Designing a minibinder against an acyl carrier protein

How do you grip a surface that is both oily and acidic? That is the problem posed by our target, an acyl carrier protein from Acidobacteriota. The site exposes a leucine, a valine and a phenylalanine among aspartates and glutamates, and burying a carboxylate without a partner is costly. Every structure and binding effect here is predicted, and none is measured.

The target sequence: METIQQLETIQQHCIKLIATAKKVPPETLSPASTFDEVGLDSLDKVTLAFDVEEAYDIAIPESALATIDNIGAMAAAIQQAVAAKPVTPDSQTSTA

The starting binder, 84 residues long: TRRRLSDDDRRRVRRAYRRGRRDLKALAEDVRRSSGSSGEERRRLLRLILRLRRKMRSAAERGDLDGLEEAVDEIERLRRARRA

Co-folded model of the target and the binder:
């Protein structure tokens, strides 16, 4: 519930990364866009995964990455990985 | 056994992973931009990149710093071989 705005932000970040990689306007992409529709090959998917892991300081499990086939699924996996990340100094129990 | 990694070991693993990821990403972009290369060479390099990502990911999950460093060295060797 309270994470819907966070998910939208992550979706837009994924859209930007993909738009840059494929050199298309971000307006042509949506969370429903599949990687096949946008022409992402295996190399593009790996590069995208590395970009998002760096941006969010996360590690996407290999099993999760294998099931991701659209922008929305990628964003949801990122959100779950961010939520599961260990908190070093203070608790991150607050929600957006 | 319940515990294998210190906080310092986890930081070393993370740093090595970030380094390998950066180098591997640069290699992947070089392969993508080399549209003049043969299709067989491109497919071979793509398979190597995916294998190295899997190797790095697996080693990072186990806290295997040696395995990570080996993968980083292999990435660097591939990048050097491409320029030769």
């Amino acid at each position: 519930m309270e994470t819907i705005q966070q998910l939208e932000t992550i979706q837009q970040h994924c859209i930007k990364l993909i738009a840059t990689a494929k050199k298309v306007p971000p307006e042509t992409l949506s969370p429903a866009s599949t990687f096949d529709e946008v022409g992402l090959d295996s190399l593009d998917k790996v590069t995208l995964a590395f970009d998002v892991e760096e941006a969010y300081d996360i590690a996407i499990p290999e099993s999760a990455l294998a099931t991701i086939d659209n922008i929305g699924a990628m964003a949801a996996a990122i959100q779950q990985a961010v939520a599961a990340k260990p908190v070093t100094p203070d608790s991150q129990t607050s929600t957006a | 056994t319940r515990r294998r990694l210190s906080d310092d070991d986890r930081r070393r693993v993370r740093r090595a992973y970030r380094r390998g990821r950066r180098d591997l990403k640069a290699l992947a972009e070089d392969v993508r931009r080399s549209s003049g290369s043969s299709g067989e060479e491109r497919r071979r390099l793509l398979r190597l990149i995916l294998r190295l990502r899997r190797k790095m990911r697996s080693a990072a999950e186990r806290g295997d710093l040696d395995g990570l460093e080996e993968a980083v060295d292999e990435i660097e060797r591939l990048r050097r071989a491409r320029r030769a």

The binder meets the site with two helices. Its hydrophobic side chains cover target L43, V46 and F50, while its basic ones reach the surrounding acids. Each candidate carries substitutions in the current lead, the best binder so far, and they are kept only if it takes over.

1. We begin with L24W in helix 1 and R53I in helix 2. Both original residues touch target F50, and R53 also forms a salt bridge with target E53. This is probably a worse binder. No reliable bound structure emerges, so we can only suspect the lost charge pair, the added bulk, or both.

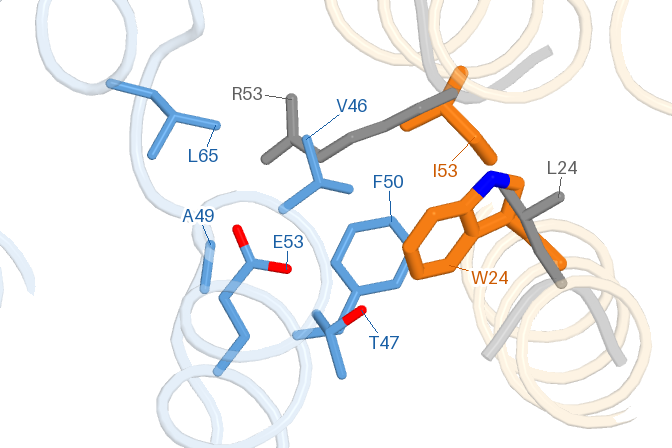
R53I and L24W near target F50 and E53, with old side chains gray, new ones orange and target residues blue. These views use one predicted model apiece and draw its polar contacts as dashes; the text follows the consensus of the predictions, so the two can differ.

2. Next, L24W comes with R14H. Binder L24 rests on target F50, while R14, also in helix 1, has no steady partner. Predicted affinity stays about where it was. The tryptophan spreads over target L43, V46, T47 and F50, but binder R57 loses a backbone hydrogen bond. Since tryptophan is tolerated here, R53I becomes the likelier culprit in candidate 1.

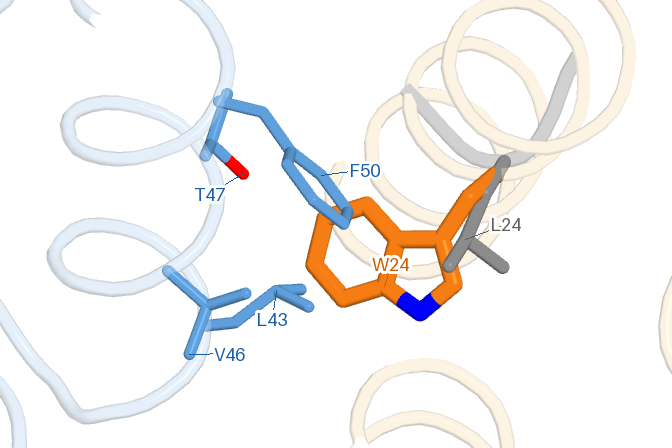
L24W beside target L43, V46, T47 and F50.

3. Now take R21M and L46W. In helix 1, R21 lies against target F50, E53 and E54; in helix 2, L46 meets target S42 and L43. Against the current lead, this pair likely loses on binding. Its placement is uncertain. Removing a charge beside two glutamates could hurt, as could forcing a large ring into a leucine's space.

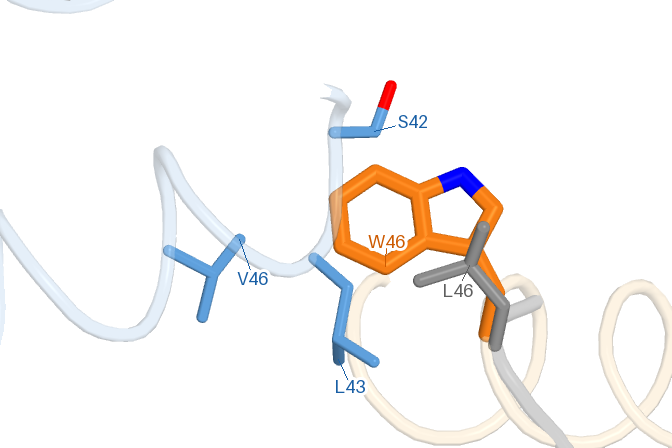
L46W, overlaid on the earlier design's pose, near target S42, L43 and V46.

4. L24E and A28I alter two helix 1 residues that touch target F50 and L43, respectively. Affinity is estimated to be far lower than the current lead's. There is no dependable structure to inspect, but a carboxylate is plausibly a poor neighbor for a phenyl ring on an already acidic surface. The branched isoleucine may contribute too.

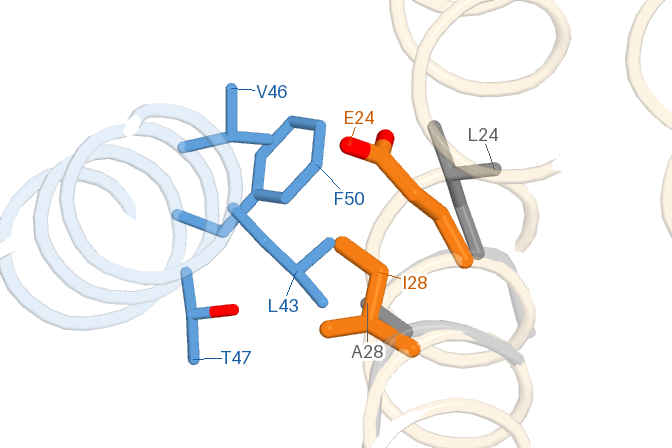
A28I and L24E, overlaid on the earlier design's pose, near target L43 and F50.

5. Consider K25N with A28L. Binder K25 touches target T47 and pairs with target D51, while A28 sits on target L43. After these substitutions, the binder likely binds much more loosely, and it settles into no clear position. Asparagine is short and neutral, so a lost salt bridge is a reasonable suspect, though the leucine's effect is not separated out.

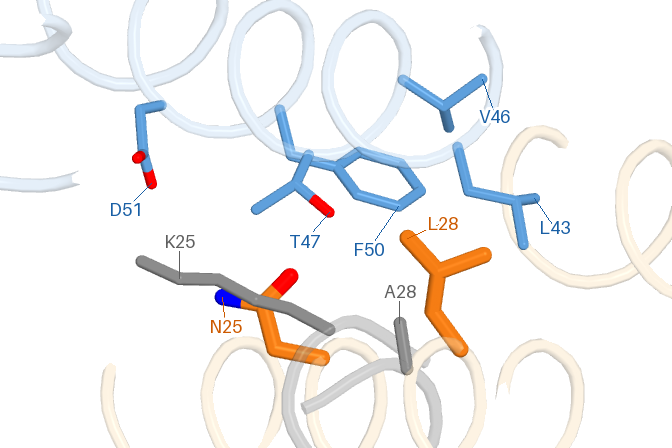
A28L and K25N near target L43, T47 and D51.

6. This candidate combines L24F, K25M and L46I. The old residues contact target F50, target T47 and D51, and target S42 and L43, respectively. It is probably a neutral change. F24 adds target L43 and V46, M25 lies on target T47 and F50, and I46 keeps only target L43. Extra packing, and a new hydrogen bond from binder R32 to target T47, may offset the missing salt bridge.

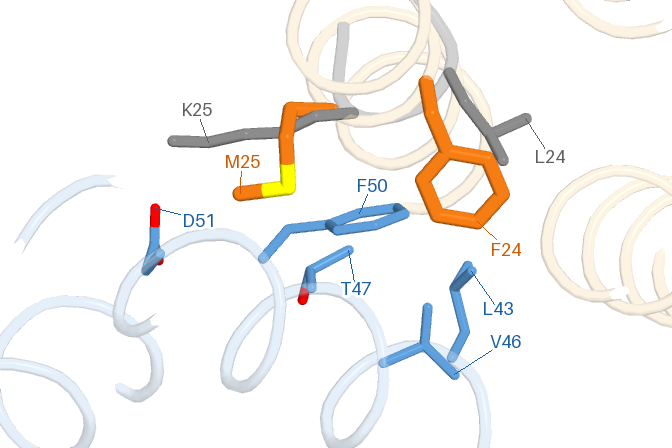
K25M and L24F near target L43, V46, T47, F50 and D51.

7. On helix 2 we have R53K and R57W. Binder R53 contacts target F50 and E53; R57 touches target A59 and hydrogen-bonds to the backbone of target I60. With this pair, predicted affinity rises. K53 keeps the old partners, adds target L65 and takes over the backbone bond, while W57 covers target A59 and P61. The two may divide the labor, with lysine supplying polar bonds and tryptophan a broad nonpolar face. Both are carried forward.

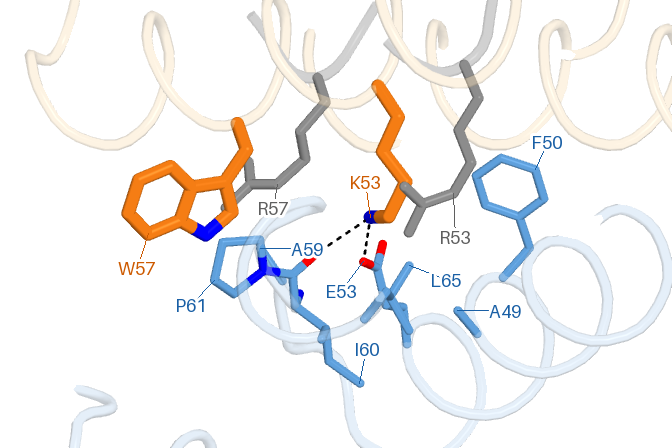
R53K and R57W near target F50, E53, A59, I60, P61 and L65.

8. D7Q, R21A and L24V all fall in helix 1. D7 grazes target S91, and L24 touches target F50. R21 now contacts target F50, pairs with target E53 and bonds to the target backbone at E53 and I58. This candidate likely loses to the current lead on binding. The binder shifts, A21 and V24 touch only target F50, and Q7 brushes target D90. Losing the arginine's polar network seems the likeliest cost.

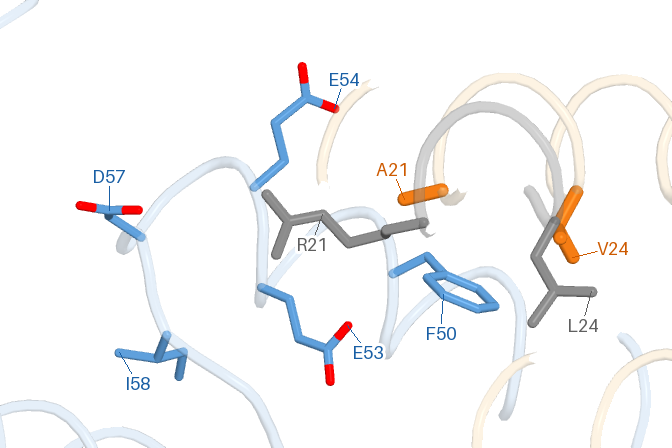
R21A and L24V near target F50, E53 and I58.

9. What about R21W with K25R? Binder R21 holds that same network, and K25 lies on target F50 while pairing with target D51 and E54. Estimated affinity is far below the current lead's, with no trustworthy bound arrangement. Arginine preserves the charge at position 25, so suspicion falls mainly on the tryptophan, which cannot form a salt bridge.

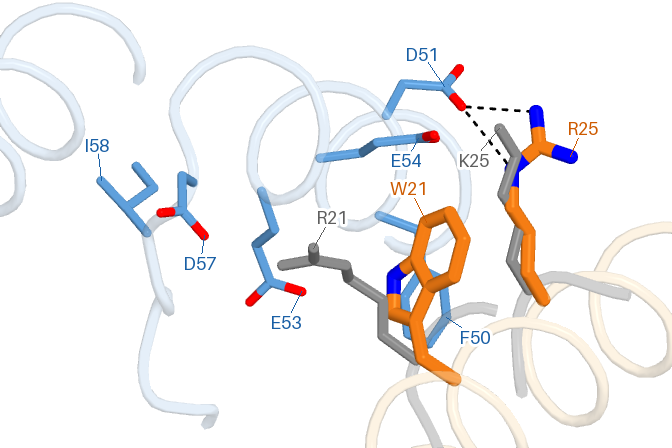
R21W and K25R near target F50, D51, E53 and E54.

10. R43E, R47S and R54D replace three arginines in helix 2. Only R54 has a steady partner, through a salt bridge to target E62. Afterward, the binder likely binds as before. D54 just brushes that glutamate, the other two remain unengaged, and binder R32 gains contacts with target D44 and T47. Apparently, even an acidic target does not need every positive charge.

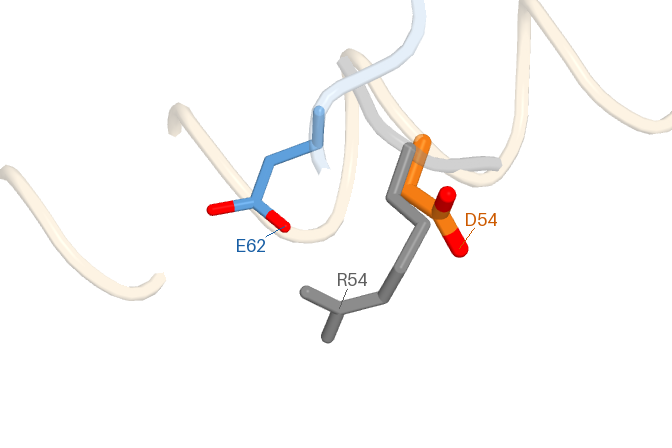
R54D beside target E62.

11. Here R21W joins A28L and E76R. Binder R21 engages target F50, E53 and I58, A28 now touches target F50, and E76 in helix 3 has no lasting contact. This is probably a much worse binder. In a shifted pose, W21 lies on target F50 and E54, and L28 covers target L43, V46, T47 and F50. That packing seemingly cannot repay the loss of the arginine's polar bonds.

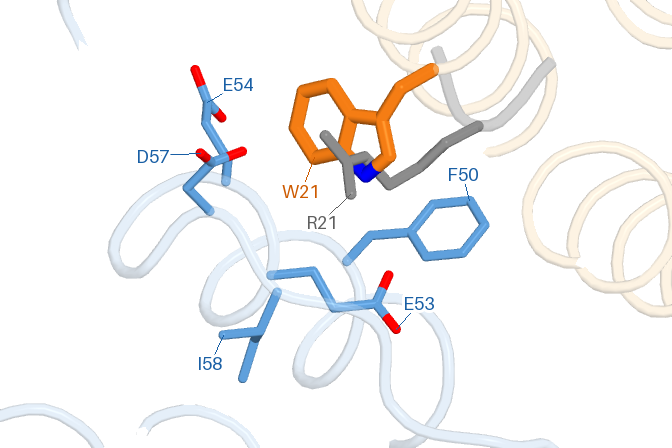
R21W near target F50, E53, E54 and I58.

12. R21W now comes with R80E, replacing the arginine that engages target F50, E53 and I58 and a helix 3 arginine with no steady partner. Computed affinity falls sharply, and the binder cannot be placed reliably. All three candidates containing R21W fare badly, which points to that substitution, although it is never tested alone.

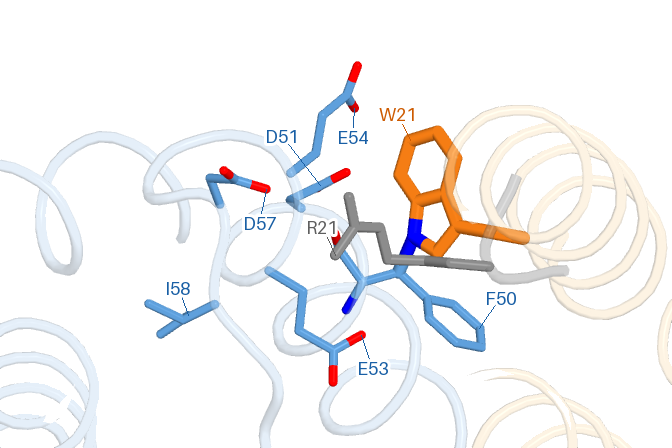
R21W among target F50, D51, E53, E54, D57 and I58.

13. Next come R18F, L46A and R54P. R18 in helix 1 pairs with target D57, L46 touches target S42 and L43, and R54 pairs with target E62. Against the current lead, the trio likely loses heavily on binding. The binder moves and both salt bridges disappear, though binder R42 forms others. A46 keeps its neighbors with less surface to offer, and proline may distort helix 2. Any of these could matter.

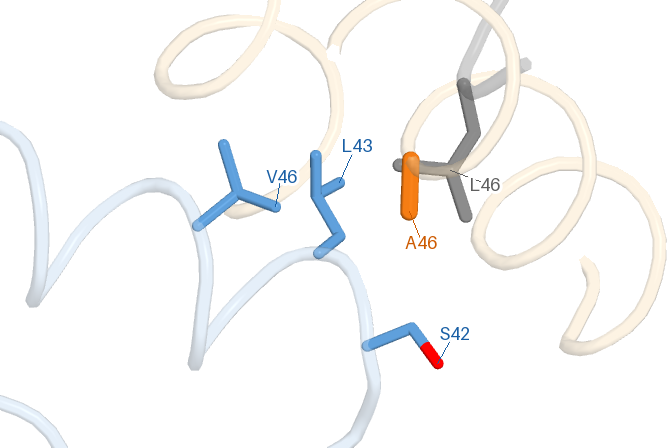
L46A beside target S42, L43 and V46.

14. Take R4D, R21F and R54D. R4 is an unengaged loop residue, R21 bonds to target E53 and I58 beside F50, and R54 pairs with target E62. Affinity is estimated to be close to the current lead's. The binder repositions, with F21 against target F50, E53 and E54, and D54 touching target P61 and bonding to the backbone of target E62. So position 21 can lose its charge in some settings, perhaps because phenylalanine fits better than tryptophan, or because D54 compensates.

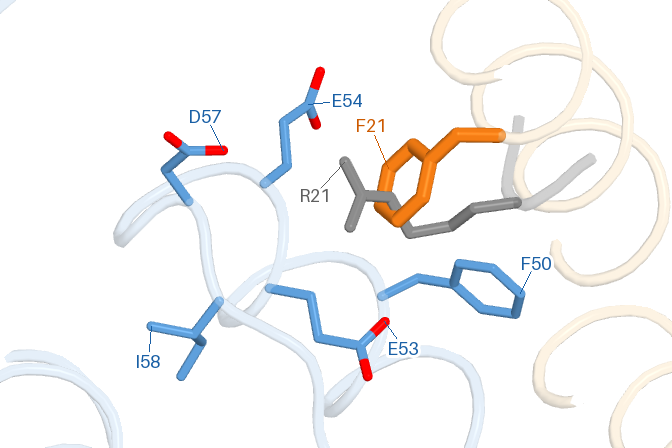
R21F near target F50, E53 and E54.

15. Now we combine K25R, R54D and A60R. K25 contacts target F50, D51 and E54, R54 pairs with target E62, and A60 in helix 2 has no stable contact. The binder likely binds much tighter. In a shifted pose, R25 keeps the lysine's partners, and R60 pairs with target D57 as binder R18 lets go. D54 bonds to the backbone of target E62 despite their like charges, and binder R21 gains a salt bridge to target E54. The benefit may come from this reseating as a whole, and all three substitutions are kept.

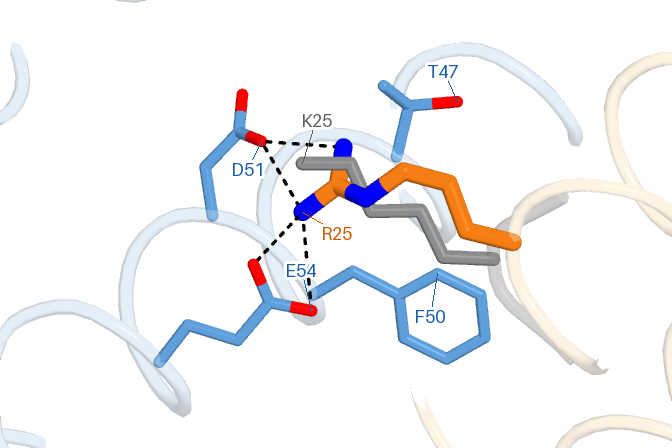
K25R near target T47, F50, D51 and E54.

16. This candidate carries R32T, R51F and K53R. R32 in helix 1 touches target L43, pairs with target D44 and hydrogen-bonds to target T47. In helix 2, R51 grazes target E62, and K53 engages target F50, E53 and I60. It is probably a far worse binder. The pose changes, T32 scarcely reaches the target, and F51 finds no steady partner. R53 keeps the lysine's partners and adds target E62, so losing R32 is the most visible explanation.

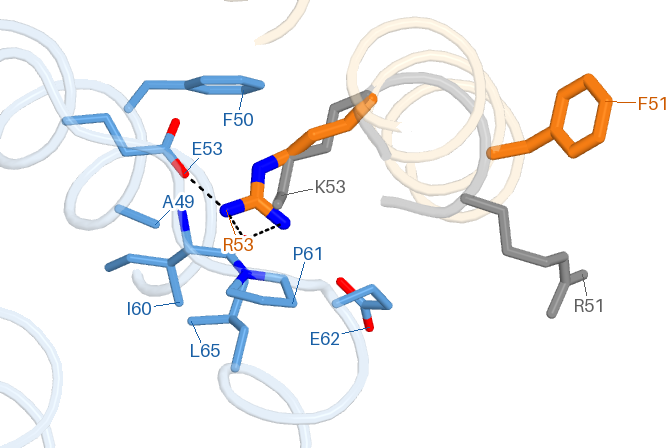
K53R and R51F near target F50, E53, I60 and E62.

17. Consider R21K and L46K. R21 pairs with target E53 and E54 and bonds to the backbone of target F50; L46 rests on target S42 and L43. With these substitutions, modelled affinity drops steeply. K21 touches target F50 but retains only the target E53 salt bridge among its polar bonds. K46 brings a charge against target L43 and V46. Both the thinner network and the cost of partly burying a lysine could contribute.

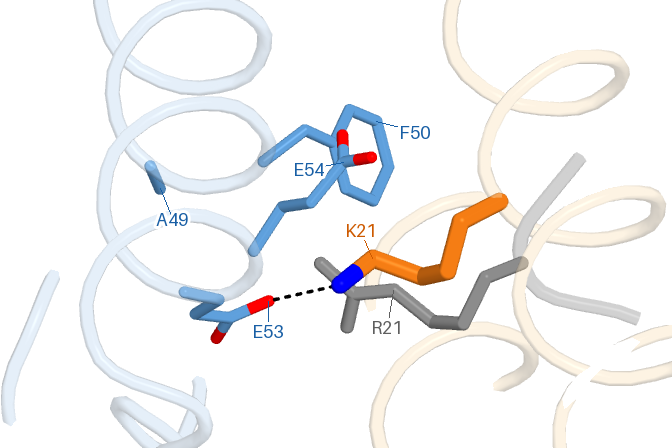
R21K near target F50, E53 and E54.

18. A28L is paired with R47S. Binder A28 only brushes target L43 and F50, and R47 hardly meets target E62. Against the current lead, this pair likely wins on binding. L28 nestles against target L43, V46 and T47, and S47 hydrogen-bonds to target E62. Either may help, and both are kept. The earlier losses involving A28L may therefore reflect its companions, K25N and R21W, or the different leads.

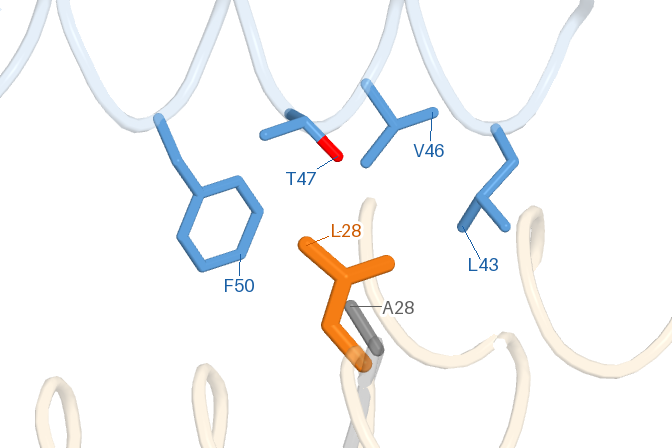
A28L beside target L43, V46, T47 and F50.

Candidate 18 is the best design overall, predicted to bind far better than the start, with a confidently modelled interface. It carries K25R, A28L, R47S, R53K, R54D, R57W and A60R.

Its sequence: TRRRLSDDDRRRVRRAYRRGRRDLRALLEDVRRSSGSSGEERRRLLSLILRLKDKMWSARERGDLDGLEEAVDEIERLRRARRA

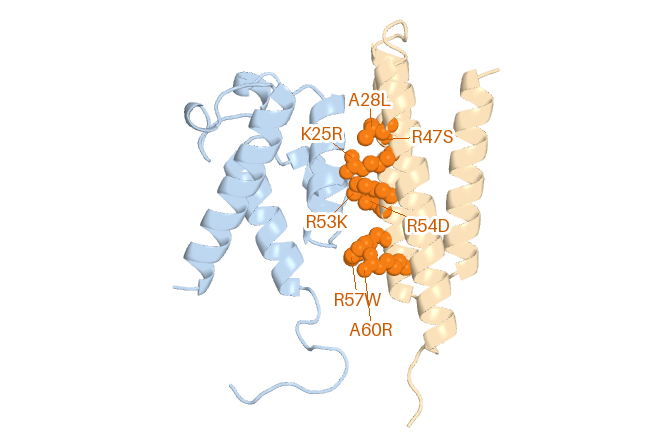
The final complex, with the target pale blue, the binder pale orange and side chains that differ from the start as orange spheres.

So what does this target want? The predictions favor a nonpolar center, with binder leucines at 24, 28, 46 and 50, and I49, covering target L43, V46, F50 and L65. Around it they favor well-placed basic side chains: R21 for target E53 and E54, R25 for target D51 and E54, R32 for target D44, K53 for target E53 and the I60 backbone, and R60 for target D57. Along the target's loop they favor a broad aromatic, W57, with short polar side chains at 47 and 54 hydrogen-bonding to target E62 just beyond.

The predictions argue against charges at binder positions 24 and 46, tryptophan at 21, proline within helix 2, and shortening the basic residues at 21, 25 and 32. These lessons are inferred from substitutions made in groups, but they share a theme: extra packing alone does not ensure better predicted binding, and it seems to help most when the surrounding polar bonds survive.